# Reading a nanobody–thioredoxin interface, one trial at a time

The target is thioredoxin: MGATKQTTDATFEQDVLKNDKPVLVDFWAPWCGPCKAVAPILDEIAQQYDGIEVIKLNTDENPMTSAKYGITGIPTLNVYVNGEVVKTLVGALPKPKLVRELQDYLA

The starting binder is a nanobody (VHH): QVQLQESGGGLEQAGDSLRLSCAASGLDFDSYGFGWFRQAPGKEREFVAYIFADAGSTYYTNSVKGRFTISRDNAKNTVYLQMNSLKPEDTAVYYCARALYYGFFIKAEYYGYWGQGTQVTVSS

Predicted starting complex, target first:
Amino acid sequence: MGATKQTTDATFEQDVLKNDKPVLVDFWAPWCGPCKAVAPILDEIAQQYDGIEVIKLNTDENPMTSAKYGITGIPTLNVYVNGEVVKTLVGALPKPKLVRELQDYLA
Amino acid sequence: QVQLQESGGGLEQAGDSLRLSCAASGLDFDSYGFGWFRQAPGKEREFVAYIFADAGSTYYTNSVKGRFTISRDNAKNTVYLQMNSLKPEDTAVYYCARALYYGFFIKAEYYGYWGQGTQVTVSS
């Protein structure tokens, strides 16, 4: 069972920008093999660490948000804190590296 | 050192076909995706086609979809661009590039290794 949630152009403000926890947003698309490869890793992180919310945004279905944040490659992971992007990770990363890059937001 | 070397460019007539090759050496070929970009005179370098590391997945800009086919031969460390039904608008220097990250990328900034380019000219 995945612990990740989905958001849309219509719900992004409530789900991400107004969230009181750090939010890791996964920008992805169904045709993107590397995006699918990172998905189970993100599920594991969401299950193991309560300090961050993990939310997915399908860029094919939600072009306004991906354009707003300049998403020109997928997967791209943005960390939002208090409505601001504080970290961007490009590409599908193995779990140890991803946890290391996110360590400031996981606890 | 790391090299990407394009070949196969030339002068063609509209409607003709042409195959570009990109031979790679000195880098990890199998684990990364590759893109073809092109740059027409006076224009910015633009994305043409991408092949994922898994060799079965490809992506094309709309203007070449159905006409161009990207492929890779991991045994030869070579990426190909088969260009069919060429149009004068396809005239450009074509560049091969390897992505820096595991993913799909359309902006040149996500590519760290570039060939020197091969000229394709299509006359009407």
């Amino acid at each position: 069972m995945g612990a990740t949630k989905q958001t849309t152009d219509a719900t992004f403000e409530q789900d991400v920008l107004k969230n009181d926890k750090p939010v890791l947003v996964d920008f992805w698309a169904p045709w993107c093999g590397p995006c699918k490869a990172v998905a189970p890793i993100l599920d594991e992180i969401a299950q193991q660490y309560d300090g961050i919310e993990v939310i997915k945004l399908n860029t094919d279905e939600n072009p306004m948000t991906s354009a707003k944040y300049g998403i020109t490659g997928i997967p791209t992971l943005n960390v939002y804190v208090n409505g601001e992007v504080v970290k961007t990770l490009v590409g599908a990363l193995p779990k140890p590296k991803l946890v290391r890059e996110l360590q400031d937001y996981l606890a | 050192q790391v090299q990407l070397q394009e070949s196969g460019g030339g002068l063609e007539q509209a409607g003709d076909s042409l195959r570009l090759s990109c031979a790679a050496s000195g880098l990890d070929f199998d684990s990364y995706g590759f893109g073809w970009f092109r740059q027409a005179p006076g224009k910015e370098r633009e994305f043409v086609a991408y092949i994922f590391a898994d060799a079965g997945s490809t992506y094309y800009t709309n203007s070449v979809k159905g006409r161009f086919t990207i492929s890779r031969d991991n045994a030869k460390n070579t990426v190909y661009l088969q260009m069919n039904s060429l149009k004068p608008e396809d005239t450009a220097v074509y560049y091969c590039a390897r992505a820096l990250y595991y993913g799909f990328f359309i902006k040149a900034e996500y590519y760290g290794y570039w060939g020197q380019g091969t000229q394709v000219t299509v006359s009407s």

Residues are numbered sequentially along each chain, not by an antibody scheme. All structures and outcomes here come from computation, not from experiment.

The site on the target comprises W31, C32, G33 and P34, the loop from T72 to P75, and the stretch from V90 to A92. Much of it is nonpolar, with exposed backbone available for hydrogen bonds.

In the starting model, the binder's CDR2 places F52 against target W31, C32 and P34, and Y59 against W31. CDR3 supplies the rest. Its Y102, F104 and I106 form backbone-to-backbone hydrogen bonds with target A92, I74 and T72, respectively, while Y101, F105, K107 and Y110 add side-chain contacts.

Every mutation is in the binder. Each trial modifies the incumbent, the best design so far, and is compared with it.

## Trial 1: F104A and F105W

If the binder takes on F104A and F105W, its engagement with the target will likely be impaired. In the incumbent, F104 lies against target W31 and I74, and F105 against G73 and V90. Alanine removes one ring and tryptophan enlarges the other, so a gap or crowding could be responsible. The variant has no reliable placement to distinguish these explanations, and it is set aside.

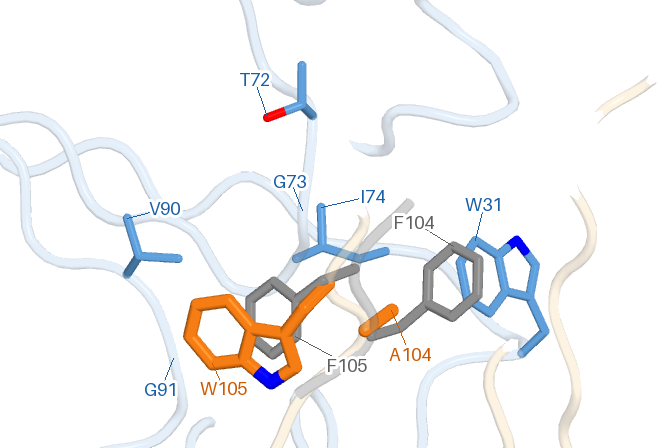
F104A and F105W near target W31, G73, I74 and V90, with old side chains gray, new ones orange and target residues blue. In every panel, a dashed line is a polar contact in that particular model; the text counts only contacts that most of the models share.

## Trial 2: F104L and F105L

For F104L with F105L, the predicted binding outlook is negative. Leucine keeps both CDR3 positions hydrophobic but offers less surface than a flat ring, and the complex becomes uncertain. Hydrophobicity alone seems insufficient for this pair, though either mutation could cause the loss.

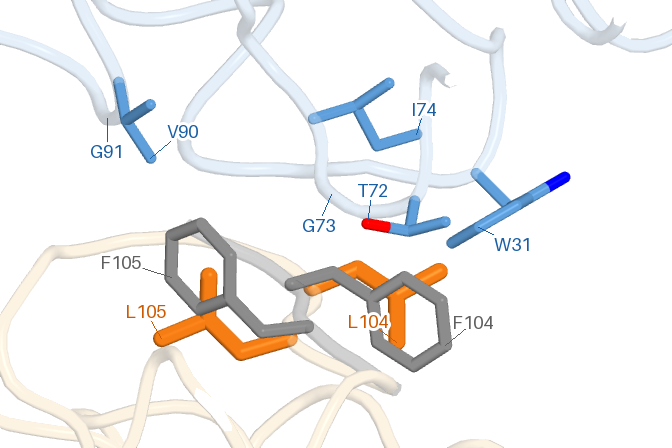
F104L and F105L laid onto the earlier pose, near target W31, G73, I74 and V90.

## Trial 3: G103K and F105L

Taken together, G103K and F105L appear to disfavor binding in the model. The binder's G103 only grazes target P34, I74 and P75. Lysine may need more room than glycine leaves, and it brings a charge to nonpolar surroundings. However, the ring at 105 goes too, and no dependable pose emerges to separate the effects.

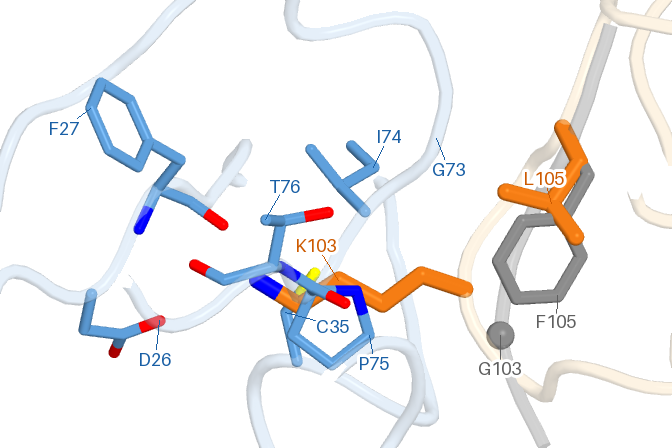
G103K and F105L laid onto the earlier pose, near target G73, I74 and P75.

## Trial 4: D30S and Y101L

The binder bearing D30S and Y101L is predicted to engage the target about as tightly as the incumbent does. Position 30, in CDR1, makes no lasting contact with either side chain. L101 meets target V90 as tyrosine did, suggesting that this contact needs no ring. Elsewhere, the binder's Y110 loses its hydrogen bond to target T72. The incumbent stays.

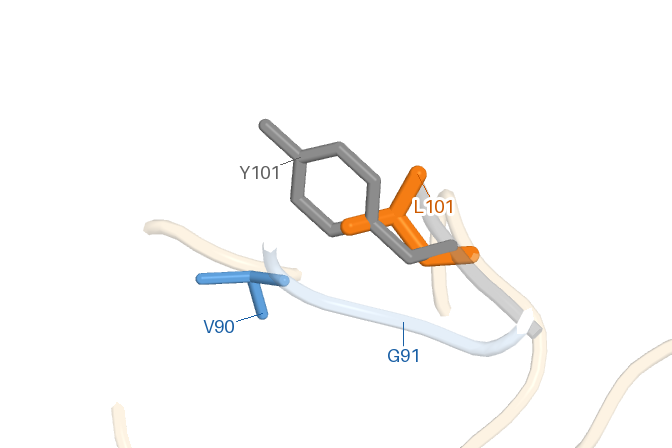
Y101L beside target V90 and G91.

## Trial 5: F52G, Y101L and F104V

With F52G, Y101L and F104V, engagement will likely be impaired. Glycine strips away the side chain covering target W31, C32 and P34, while valine shortens the one reaching W31 and I74. The model cannot settle on a complex. Since Y101L was tolerated in trial 4, the two lost phenylalanines are the likelier cause.

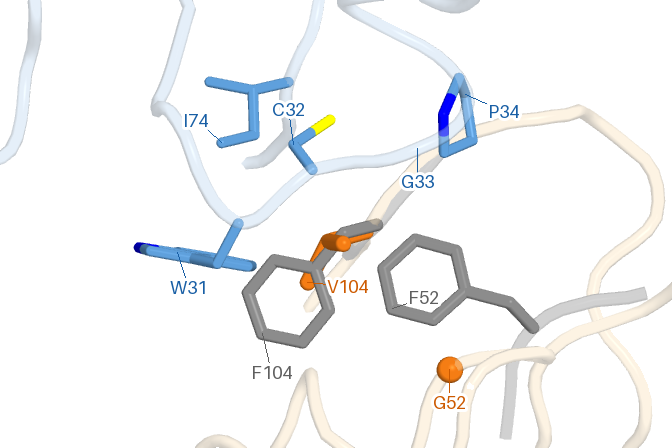
F52G and F104V near target W31, C32, P34 and I74.

## Trial 6: F104W, I106N and Y110T

The computed outlook for F104W, I106N and Y110T is negative, and the binding geometry is unresolved. Tryptophan adds bulk where F104 met target W31 and I74. Asparagine replaces a nonpolar contact with T72, and threonine may be too short to reach T72 and V90 as Y110 did. Any of these could matter.

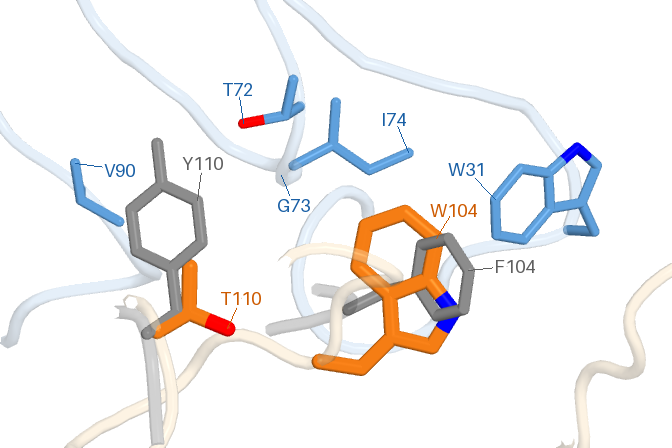
F104W and Y110T laid onto the earlier pose, near target W31, T72, I74 and V90.

## Trial 7: F52M and Y59F

As a pair, F52M and Y59F are predicted to disfavor binding. Both original CDR2 residues touch target W31. Methionine trades a rigid ring for a flexible chain, and phenylalanine drops the tyrosine hydroxyl. The failure to find a convincing pose suggests that even mild changes can disturb this patch.

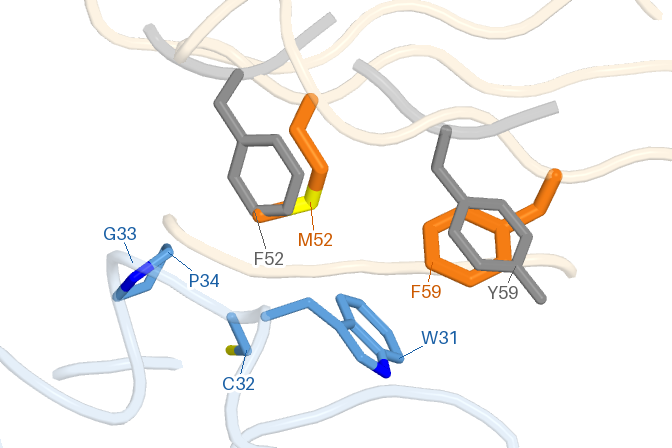
F52M and Y59F near target W31, C32 and P34.

## Trial 8: Y101R

The binder bearing Y101R is expected to engage the target less tightly than the incumbent does. Tyrosine rested against target V90, whereas the arginine variant cannot be placed with certainty. A flexible, charged side chain may suit that spot poorly in this version of CDR3. The starting design remains the incumbent.

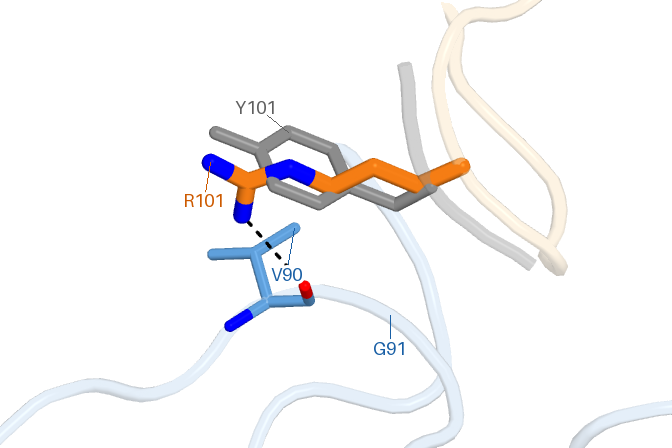
Y101R near target V90 and G91.

## Trial 9: Y102D and Y110H

If the binder adopts Y102D and Y110H, engagement will likely be enhanced. D102 keeps the contacts with target P34 and A92, including the backbone hydrogen bond, so these do not require a ring. H110 still hydrogen-bonds to T72 but loses tyrosine's packing against T72 and V90, and the binder's Y59 slips off W31. These contacts do not explain the gain. Both mutations are carried forward.

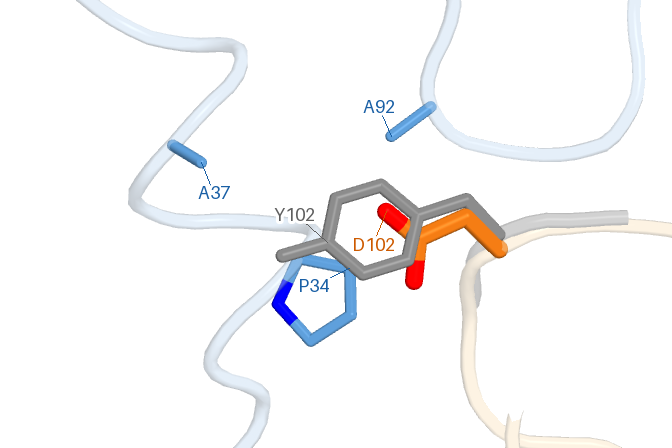
Y102D beside target P34, A37 and A92.

## Trial 10: F104L and K107G

For F104L with K107G, the predicted outlook is positive. L104 retains the contact with target W31 and the backbone bond to I74, but no longer packs against I74. Where K107 leaned on target T72, G107 forms a backbone-to-backbone hydrogen bond with it. The binder's E109 also gains a hydrogen bond to T72, and Y59 returns to W31.

Glycine allows backbone angles that other residues disfavor, which may help the loop close around T72 and outweigh the lost packing. This variant becomes the incumbent.

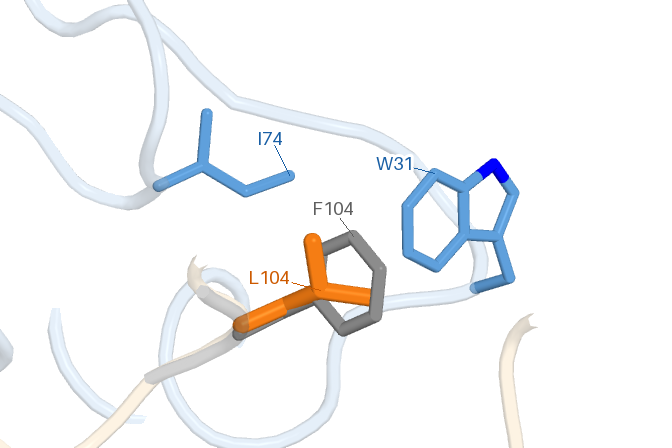
F104L beside target W31 and I74.

## Trial 11: S31D, Y101R and L104F

Together, S31D, Y101R and L104F appear to favor binding in the model. The binder's position 31, in CDR1, stays clear of the target. R101 touches target G91 as well as V90, and the restored F104 regains its packing against I74.

Y101R hurt on its own in trial 8, so either the altered loop now accommodates it or its companions compensate. All three mutations are kept, with no way to divide the credit.

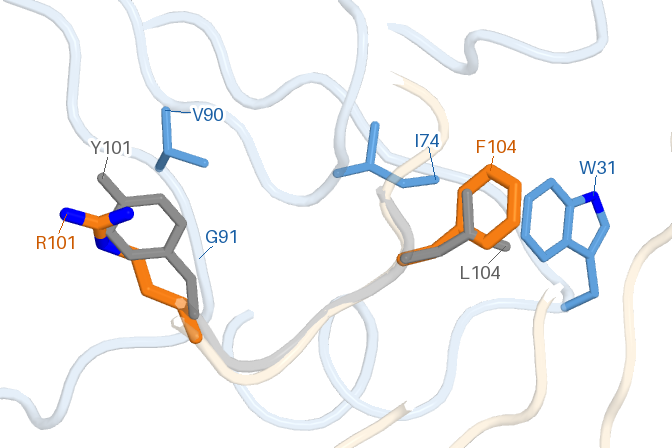
L104F and Y101R beside target W31, I74, V90 and G91.

## Trial 12: G107S and H110Y

The binder bearing G107S and H110Y is predicted to engage the target far less tightly than the incumbent does. S107 touches target T72 but loses glycine's backbone bond. Y110 lies against T72 and V90, as H110 does in the current incumbent, but lacks its hydrogen bond. The binder's E109 loses its bond to T72 as well. A new contact between F105 and target G91 apparently cannot offset this broken network.

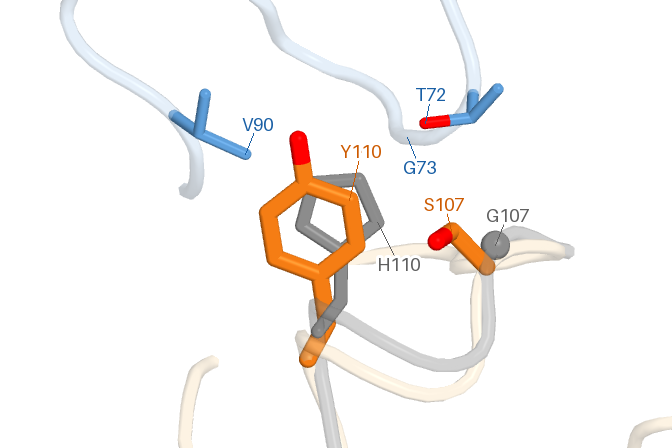
G107S and H110Y beside target T72, G73 and V90.

## Trial 13: G103D and F104I

With G103D and F104I, engagement will likely be severely impaired, and no trustworthy complex emerges. Aspartate puts a charge close to target P34, I74 and P75, while branched isoleucine replaces the ring against W31 and I74. As in trial 3, glycine may be needed for space, but a second mutation again clouds the inference.

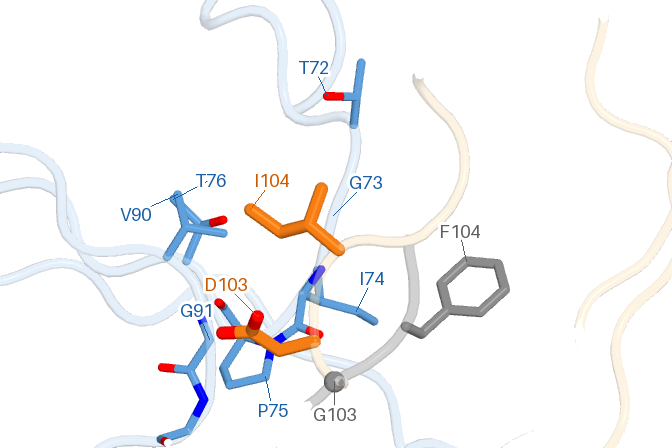
G103D and F104I laid onto the earlier pose, near target G73, I74, P75 and A92.

## Trial 14: H110M

The computed outlook for H110M is strongly negative. Histidine hydrogen-bonds to target T72 and nestles against T72 and V90. Methionine offers nonpolar surface but is a poor hydrogen-bond partner, and the pose becomes uncertain. This single mutation suggests that position 110 needs polar bonding, a ring's shape, or both.

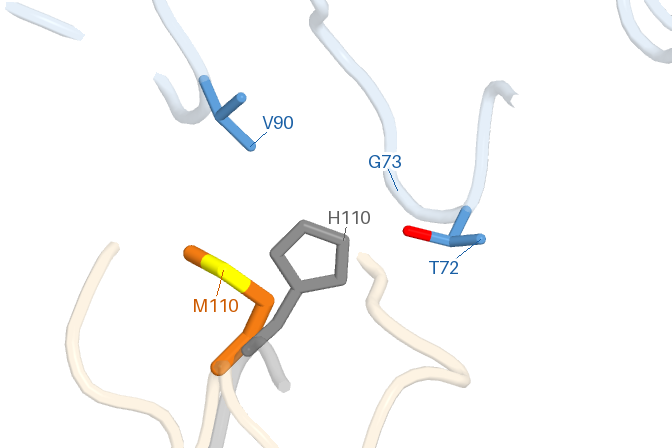
H110M near target T72, G73 and V90.

## Trial 15: D102M and F104V

Taken together, D102M and F104V are predicted to disfavor binding. Both backbone bonds survive, but M102 no longer packs against target P34 and A92, and V104 touches W31 without packing against I74. The binder's F52 also loses W31, and R101 loses G91. Although its S57 gains hydrogen bonds to the backbone of target W31 and G33, the lost packing seems to matter more.

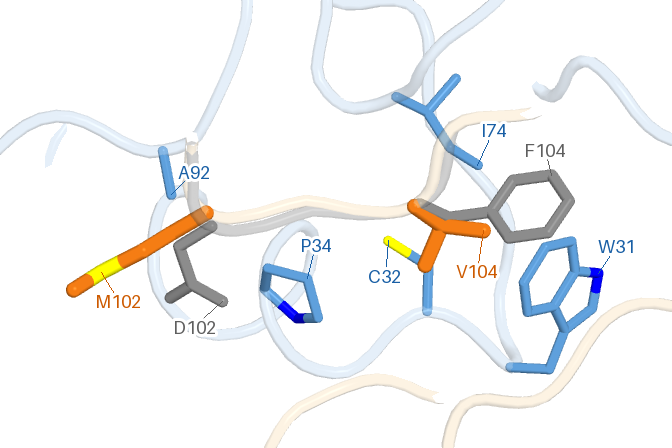
D102M and F104V beside target W31, P34, I74 and A92.

## Trial 16: R101Y, D102Y and H110Y

The binder bearing R101Y, D102Y and H110Y is expected to engage the target less tightly than the incumbent does. Y101 keeps target V90 but loses G91, while Y102 and Y110 reproduce the contacts they replace, so the contacts explain little of the decline. Y110 does hydrogen-bond to T72 here, with G107 present, which points toward G107S as the disruption in trial 12.

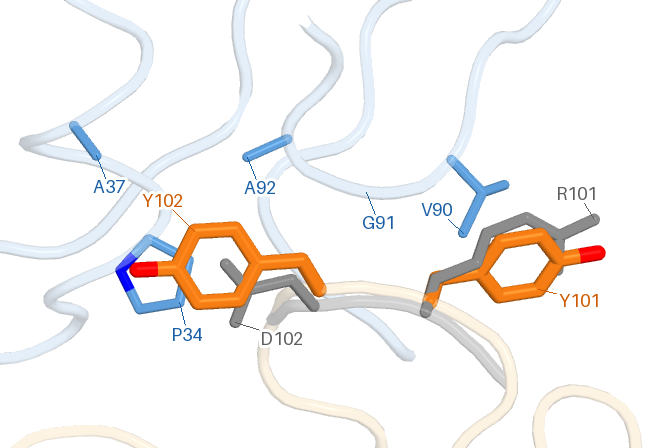
R101Y and D102Y beside target P34, V90, G91 and A92.

## Trial 17: F52A, F104R and G107S

If the binder takes on F52A, F104R and G107S, engagement will likely be greatly impaired. Alanine removes the ring covering target W31, C32 and P34, arginine brings charge to W31 and I74, and serine replaces the glycine that bonded to T72. Each is a plausible liability, and the model offers no firm pose to rank them.

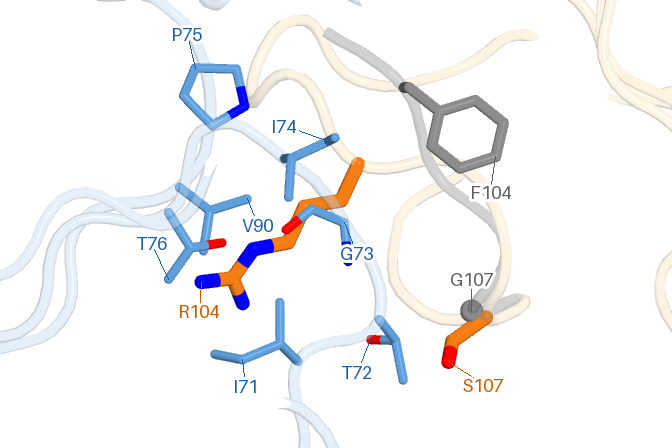
F104R and G107S laid onto the earlier pose, near target T72, G73 and I74.

## Trial 18: I106S

For I106S, the predicted outlook is positive. Isoleucine formed a backbone bond with target T72 and rested against it. Serine keeps that bond and exchanges the packing for another hydrogen bond to the T72 backbone. A small polar side chain seems to suit this exposed main chain better than a bulky hydrophobic one. The mutation joins the incumbent.

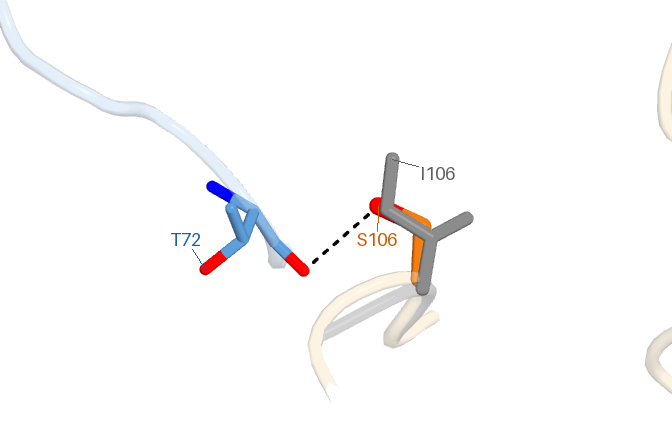
I106S beside target T72.

## Trial 19: F34Y and A55G

Together, F34Y and A55G appear binding-neutral in the model. Neither the binder's position 34, in CDR1, nor its position 55, in CDR2, contacts the target steadily before or after, which fits the outcome. Neither mutation is kept.

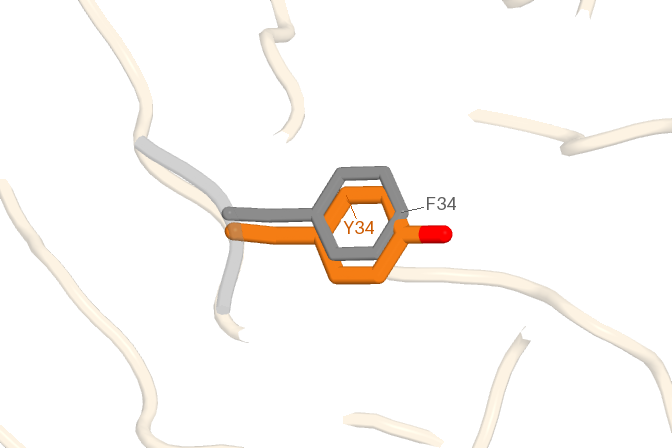
F34Y, with no target residue close enough to be drawn.

## The final design

The best design overall comes from trial 18 and carries S31D, Y101R, Y102D, I106S, K107G and Y110H. It is predicted to bind far better than the start, with a confidently modelled interface.

Its sequence is: QVQLQESGGGLEQAGDSLRLSCAASGLDFDDYGFGWFRQAPGKEREFVAYIFADAGSTYYTNSVKGRFTISRDNAKNTVYLQMNSLKPEDTAVYYCARALRDGFFSGAEHYGYWGQGTQVTVSS

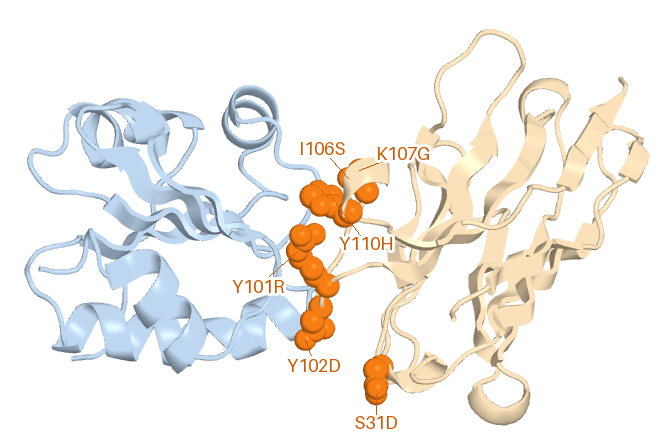
The whole final complex, with the target pale blue, the binder pale orange and side chains that differ from the start as orange spheres.

## What this target wants

The predictions favor aromatic cover over the nonpolar surface: binder F52 and Y59 around target W31, F104 against W31 and I74, and F105 against G73 and V90. Leucine at 104 can be accommodated, but only phenylalanine is seen packing against I74. These preferences rest on combined mutations.

They also favor a CDR3 backbone that bonds to target A92, I74 and T72 through positions 102, 104, 106 and 107. Aspartate serves at 102 without a ring. Around T72, the preferred arrangement is a small polar S106, a flexible G107, and hydrogen bonds from E109 and H110. Position 101 accepts varied side chains depending on context, and is not a steady contact in the final model.

The predictions argue against stripping the rings from 52, 104 or 105, putting a charged side chain at 103, replacing G107, or placing methionine at 110. The clearest single-mutation evidence, at 106 and 110, favors hydrogen-bonding side chains over purely nonpolar ones beside T72.